A minibinder for a streptococcal DUF1266 protein

The binder covers a mostly helical surface of a DUF1266 domain-containing protein from Streptococcus. Leucines and tyrosines form a nonpolar patch there, bordered by polar and charged side chains, with a tryptophan to one side.

Target sequence: MKDIRSGEANIDDQAVYDDIVHNLIAHYQYTDVELGKIQTLKAWNYDRLVNLLRYAYVAKYISEQEMWTAIDQAIVGAKRHYHNWRQYFAAVLLGRSLGWGGDFESNRIVAMKLLNNPNSIYKQYPF

Starting binder, 85 residues: MKESIKKILKVAIKIAKDFIKGLADKDLPPEVRKKILSRLNELEEKVDNGEEVEFVEVQEILSDNREALRTPKIIEAMKGSPFGL

Predicted structure:
């Protein structure tokens, strides 16, 4: 069997997804409607790509111009799927948790604190 | 595939390979190391051949092996890596 989990076999993934959705609604003021607009979890891939680009610049694999050009392209890509930072970071958390097979509560708390901090760059740079 | 995207993907693959190669045998089973490196080499060949490759495929090679990679020692080592938490 190549993938016994493709149908009903996604139950563990669904449980992880549902737990995060429940916590976002119960504790971070998300709504079902707001979360229901998330069409893709590629936000996690965009987040990790931007982190890789910054690392690659510091480690001298790429120039600063190459880094910013690629980050700008990643931002354009993300804006095709997401319309605000709340939606984006919810999708990052969901994608990451499904990718690593569990809810990393400390990271969820940190991400939501950044979103809710009035002085954070996310409040100062609209999506 | 655009040349700038190929460069970024090859850099991503190199960084992932270097991270995996740098783990001690006591921290990452040699058979898992070989499996991950083999998949990364195959992906790099696709990039070199001009096949469409997305950054997510690099992440998937790592996350497919998450049982071996999400130990406390490797998670700590990943803090300086773009592929970590």
């Amino acid at each position: 069997m190549k993938d016994i989990r493709s149908g009903e076999a996604n139950i563990d993934d669904q449980a992880v997804y549902d737990d995060i959705v429940h916590n976002l609604i119960a504790h971070y003021q998300y709504t079902d409607v707001e979360l229901g607009k998330i069409q893709t979890l590629k936000a996690w891939n965009y987040d990790r790509l931007v982190n890789l680009l910054r690392y690659a610049y510091v480690a001298k694999y790429i120039s600063e111009q190459e880094m910013w050009t690629a980050i700008d392209q990643a931002i354009v890509g993300a804006k095709r799927h997401y319309h605000n930072w709340r939606q984006y970071f919810a999708a990052v958390l969901l994608g990451r948790s499904l990718g690593w097979g569990g809810d990393f509560e400390s990271n969820r708390i940190v991400a939501m604190k950044l979103l809710n901090n009035p002085n954070s760059i996310y409040k100062q740079y609209p999506f | 595939m655009k040349e700038s995207i190929k460069k970024i993907l090859k850099v991503a693959i190199k960084i992932a390979k270097d991270f995996i190669k740098g783990l001690a045998d006591k921290d990452l089973p040699p058979e898992v190391r070989k499996k991950i490196l083999s998949r990364l080499n195959e992906l790099e060949e696709k990039v070199d051949n001009g096949e469409e490759v997305e950054f997510v495929e690099v992440q998937e090679i790592l996350s497919d092996n998450r049982e071996a990679l999400r130990t406390p020692k490797i998670i700590e080592a990943m803090k300086g890596s773009p592929f970590g938490l």

Every structure here is predicted, and every effect is computed from the modelled interface rather than measured.

The binder's first helix lies against target Y61, I62 and E66, its third runs past target N45 and R48 to W100, and its tail reaches target L52 and Y55. Each step edits the parent, the best design so far.

1. V11P and Q59H replace a binder valine resting on target Y61 and a glutamine that hydrogen-bonds to target N45 and touches R48. Predicted affinity is far lower, and the parent stays. No reliable pose emerges. Proline probably disrupts the first helix, though the histidine may share the blame.

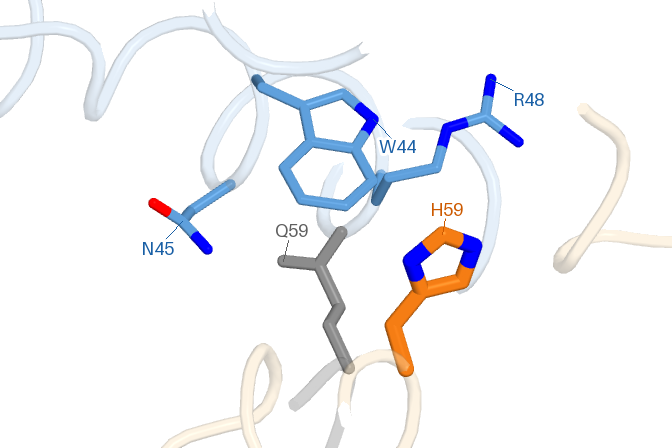
Q59H beside target W44, N45 and R48, with the old side chain gray, the new one orange and target residues blue. Dashes in these pictures mark polar contacts in a single prediction; the text follows the consensus of the predictions, so the two can differ.

2. S81L and L85W alter the binder's tail, where S81 grazes target N51 and L85 lies against target R96, W100 and F104. The computed verdict is strongly detrimental. The new leucine finds no steady partner, and the tryptophan only skims target W44, R48, R96 and W100, perhaps because it is too bulky to settle there.

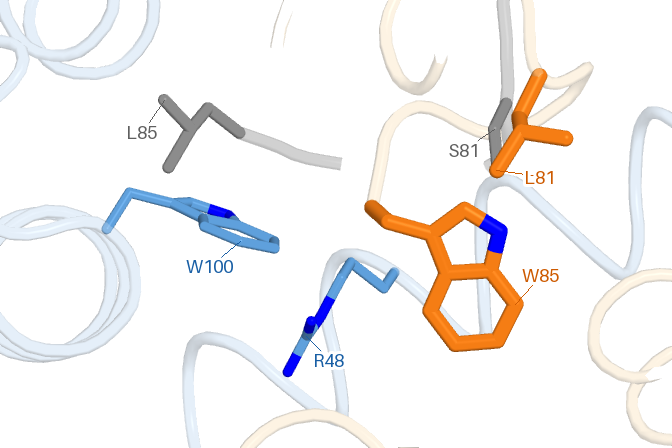
L85W and S81L with target R48 and W100, the old binder overlaid on the new pose.

3. Q59K, R66T and G84W change the glutamine at target N45 and R48, an arginine lying on target W100, and a glycine whose backbone hydrogen-bonds to target R48. Together they are predicted to disfavor complex formation severely. The binder cannot be placed with confidence, so contacts do not reveal which edit is responsible.

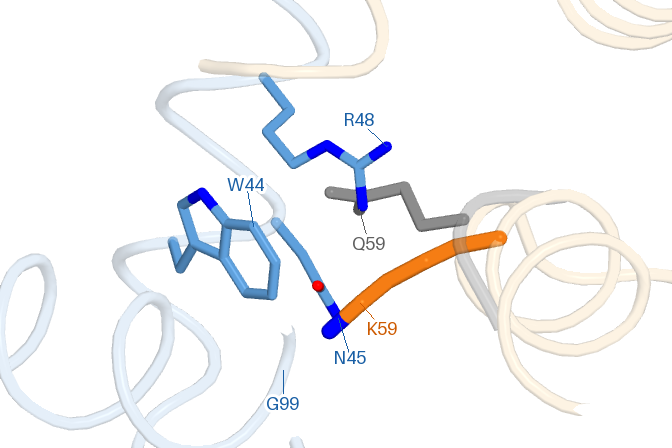
Q59K with target W44, N45, R48 and G99.

4. V56I and Q59I replace two third-helix residues that touch target N45, the glutamine through a hydrogen bond as well. The pair is expected to make a better binder and is carried forward. In a shifted pose, both isoleucines keep target N45 and reach L49, with binder I56 adding target Y46 and binder I59 retaining target R48. Greater nonpolar burial plausibly outweighs the lost bond, though neither edit is tested alone.

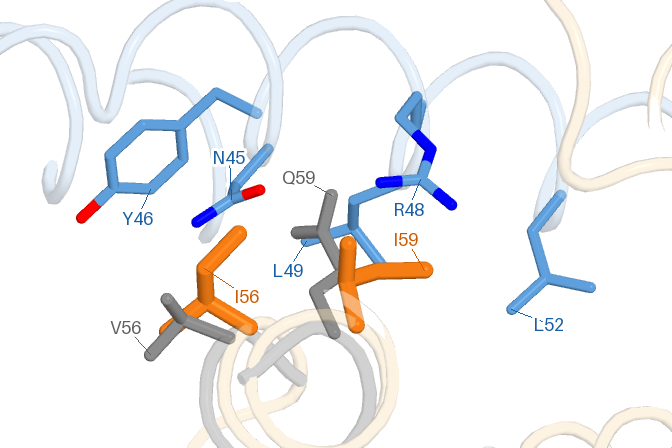
Q59I and V56I with target N45, Y46, R48, L49 and L52, the old binder overlaid on the new pose.

5. K7H, E54Y and I56Q replace the salt-bridge partners of target E66 and R80 and the isoleucine on target N45, Y46 and L49. Modelled binding is greatly impaired. The histidine makes only glancing contacts, and the other two make no steady ones. Losing charge pairs and nonpolar packing together is the likely cost.

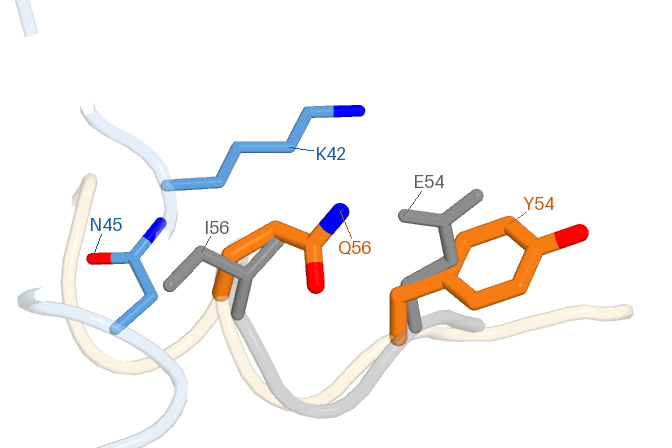
I56Q and E54Y with target K42 and N45, the old binder overlaid on the new pose.

6. K7Y, I75L and P82K change the lysine paired with target E66, a fourth-helix isoleucine on target W100, and a tail proline at target N51, L52 and Y55. Predicted affinity is similar, and the parent stays. The tyrosine lies against target E66 and hydrogen-bonds to the Y61 backbone, while the other two residues disengage. Gains may offset losses, or the lost contacts may matter little.

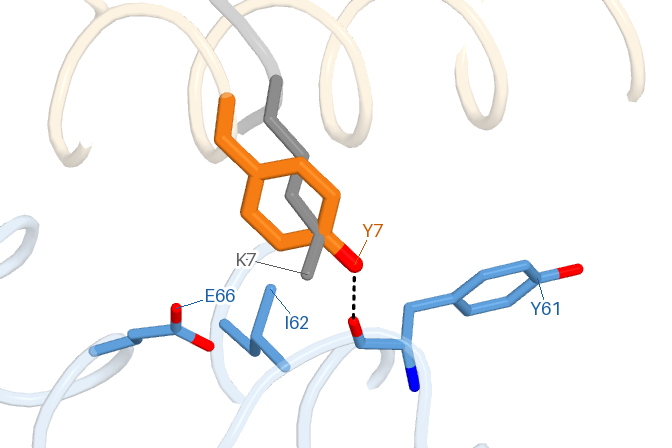
K7Y with target Y61, I62 and E66.

7. S63D replaces a third-helix serine that hydrogen-bonds to target N45 and R48. The computed verdict is beneficial, and the edit joins the parent. The aspartate rests on target N45 and hydrogen-bonds to W100, while binder R66 and L69 settle onto that tryptophan. A carboxylate is a good acceptor for the indole NH and probably helps seat the helix there.

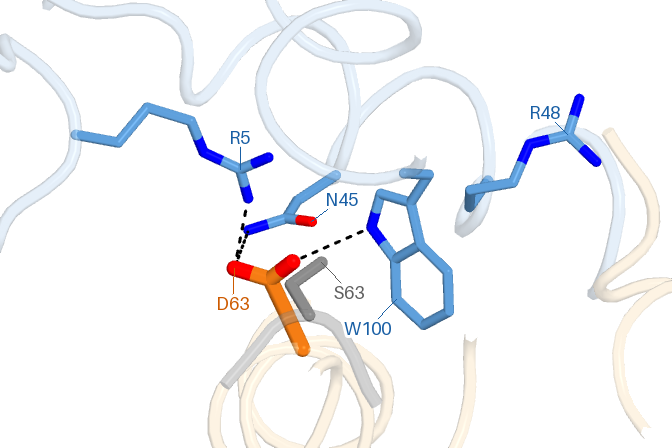
S63D with target R5, N45, R48 and W100.

8. I5L and R70L change an isoleucine that brushes target T69 and Q73 and an arginine that covers target W100 and bonds to the G99 backbone. They are predicted to disfavor complex formation strongly. Binder L5 remains peripheral, and L70 still touches target W100, but binder D63 trades its bond to that ring for a salt bridge with target R48. The arginine's hydrogen bond, which leucine cannot supply, may hold this region in place.

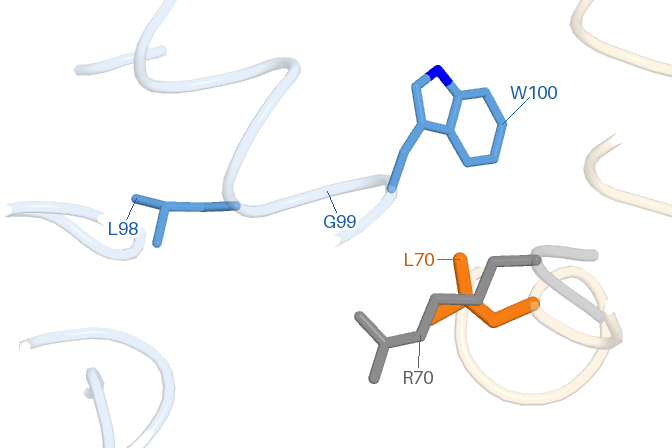
R70L with target L98, G99 and W100.

9. V58I, I59S and P82V replace a valine grazing target L52, the isoleucine on target N45, R48 and L49, and the proline at target N51, L52 and Y55. The expected result is a much poorer binder. Binder I58 has no steady partner, and V82 keeps only target L52. The serine hydrogen-bonds to target N45 but leaves L49, suggesting that polar contact is a weak substitute for packing here, though the edits cannot be separated.

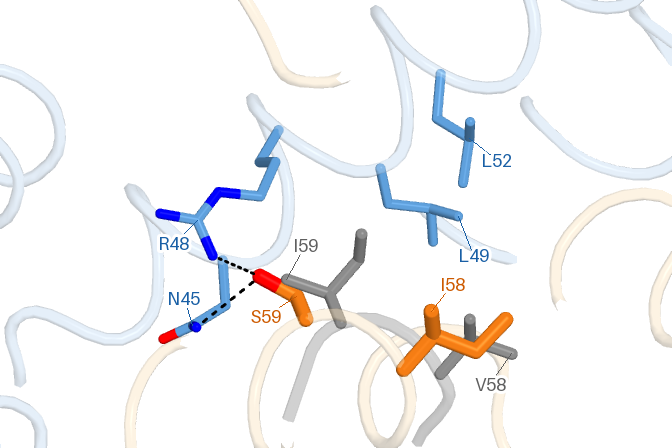
I59S and V58I with target N45, R48, L49 and L52.

10. I59Y and E60Y change that same isoleucine and a neighboring glutamate that lightly touches target K42 and N45. Predicted binding is badly impaired. Binder Y59 lies on target R48 and W100, away from N45 and L49, and binder Y60 finds no lasting contact. The ring at position 59 may be too large for the isoleucine's niche.

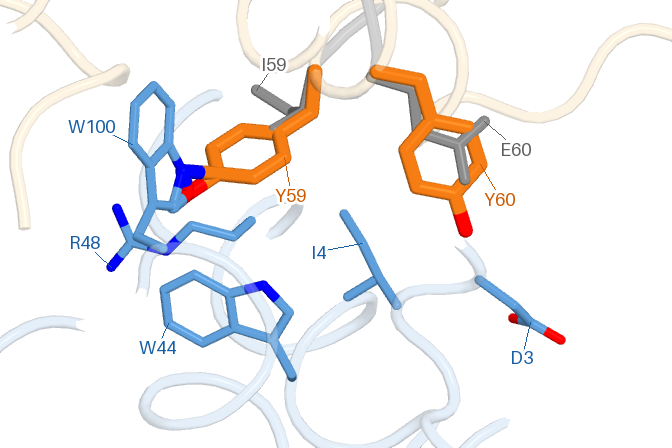
I59Y and E60Y with target D3, I4, W44, R48 and W100, the old binder overlaid on the new pose.

11. V11W and G84Q replace the valine on target Y61 and I62 and the glycine bonded to target R48. Computed affinity is far lower. The tryptophan reaches target L52, A56 and Y61, but its helix neighbors lose some packing, and the glutamine merely brushes target Y55. Crowding at the first helix, or a tail conformation that needs glycine, could be responsible.

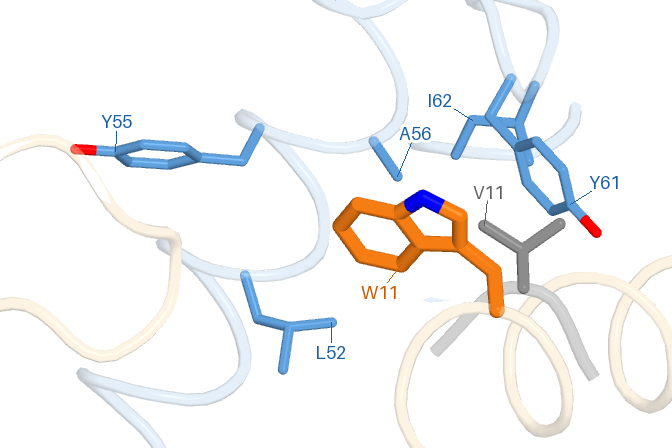
V11W with target L52, Y55, A56, Y61 and I62.

12. L9A shortens a first-helix leucine with no steady target contact. The modelled verdict is detrimental. The alanine also lacks a partner, yet binder I8 leaves target I62 and binder D63 switches from target W100 to R48. Direct contacts do not explain this; the leucine may support the binder's own fold.

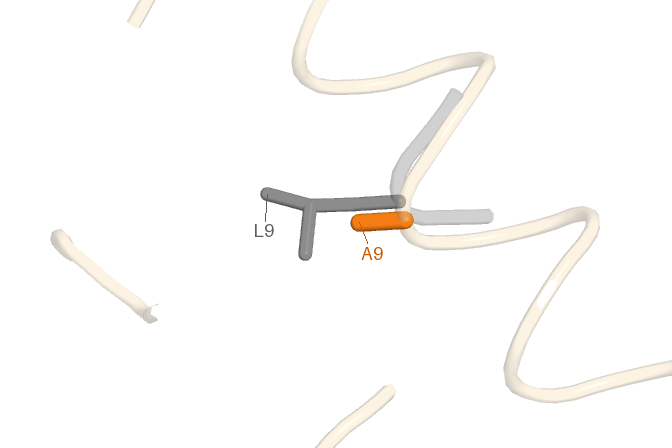
L9A, with no target residue near enough to draw.

13. K7R, I56S and R66V change the lysine paired with target E66, the isoleucine on target N45, Y46 and L49, and the arginine on target G99 and W100. They are predicted to disfavor complex formation sharply. There is no dependable pose to inspect, but the shorter side chains at binder positions 56 and 66 plausibly give up needed packing.

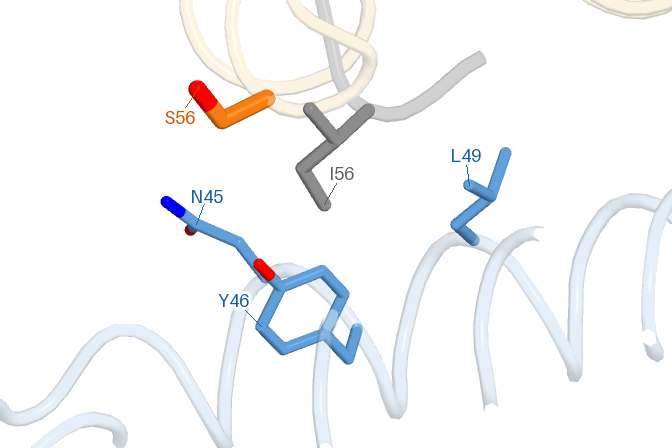
I56S with target N45, Y46 and L49.

14. K7R, E60D and G80K replace that same lysine, the glutamate skimming target K42 and N45, and a fourth-helix glycine without a steady partner. They make a better binder in the prediction, and all are carried forward. The arginine keeps the salt bridge to target E66 and adds a bond to the Y61 backbone. The aspartate pairs with target K42 and hydrogen-bonds to N45, while binder K80 stays unengaged. Better-placed polar groups are the likely reason, though no edit is isolated.

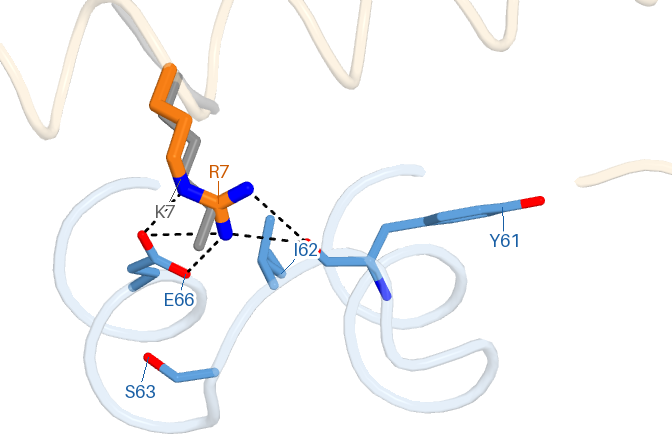
K7R with target Y61, I62, S63 and E66.

15. P82M replaces the proline that rests on target L52 and Y55 and bonds through its backbone to target N51. Modelled binding is impaired. The methionine keeps only target L52, and binder L85 leaves target R96. A looser tail may be the cause, but lysine loses the proline's contacts at no net cost in step 6, where the accompanying edits may compensate.

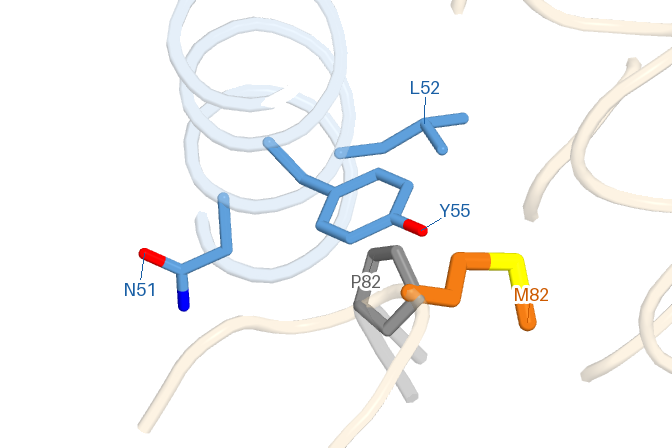
P82M with target N51, L52 and Y55.

16. E54P and F55L change the loop glutamate paired with target R80 and the phenylalanine on target L49, A70 and Q73. Predicted affinity is similar, and the parent stays. The leucine keeps the same partners, the salt bridge disappears, and the binder's fourth helix gains contact with target D103 and F104. The bridge appears either dispensable or compensated.

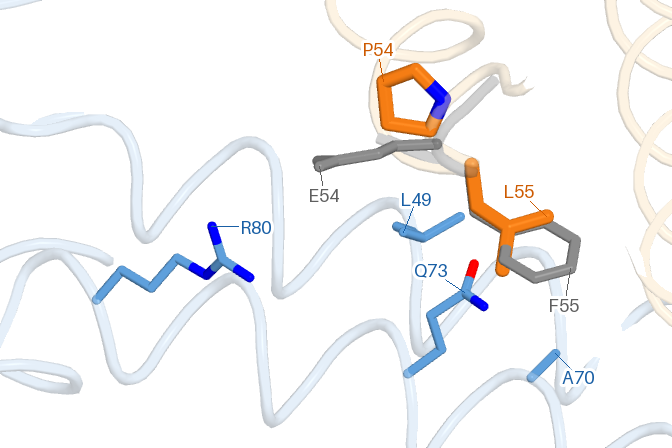
F55L and E54P with target L49, A70, Q73 and R80.

The best design comes from step 14. It carries K7R, V56I, Q59I, E60D, S63D and G80K, has a confidently modelled interface, and is predicted to bind far better than the start.

Final binder: MKESIKRILKVAIKIAKDFIKGLADKDLPPEVRKKILSRLNELEEKVDNGEEVEFIEVIDILDDNREALRTPKIIEAMKKSPFGL

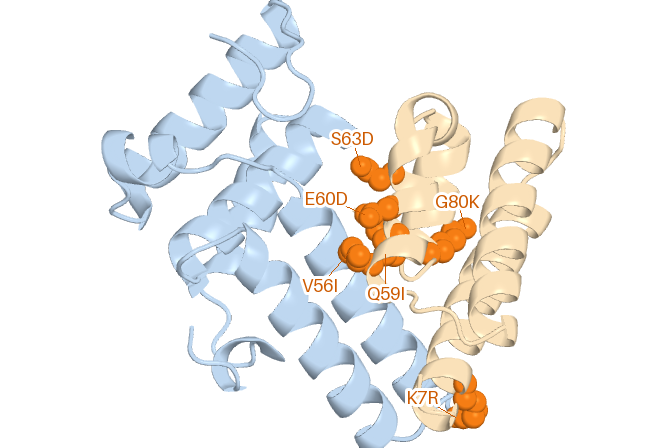
The whole final complex, with the target pale blue, the binder pale orange and side chains that differ from the start as orange spheres.

The predictions favor a nonpolar center of medium-sized side chains. Binder I56 and I59 cover target N45 and L49, while binder I8, V11 and I15 line the patch around target Y55, Y61 and I62. Binder position 55 appears to accept phenylalanine or leucine.

Around this center they favor well-placed polar groups: binder R7 at target E66, binder D60 at target K42, and binder D63 at target W100, a ring also covered by binder R66, L69, R70 and M78. Only S63D shows its predicted benefit in isolation. A salt bridge from that aspartate to target R48 appears only in variants that fare worse, so an added charge pair is no guarantee of progress.

The predictions also favor keeping binder L9 and the tail residues P82, G84 and L85. They disfavor designs with polar or aromatic replacements for the central isoleucines, proline or tryptophan at binder position 11, shorter side chains in place of binder R66 or R70, or extra bulk at the tail's end, although these warnings rest on edits made in combination.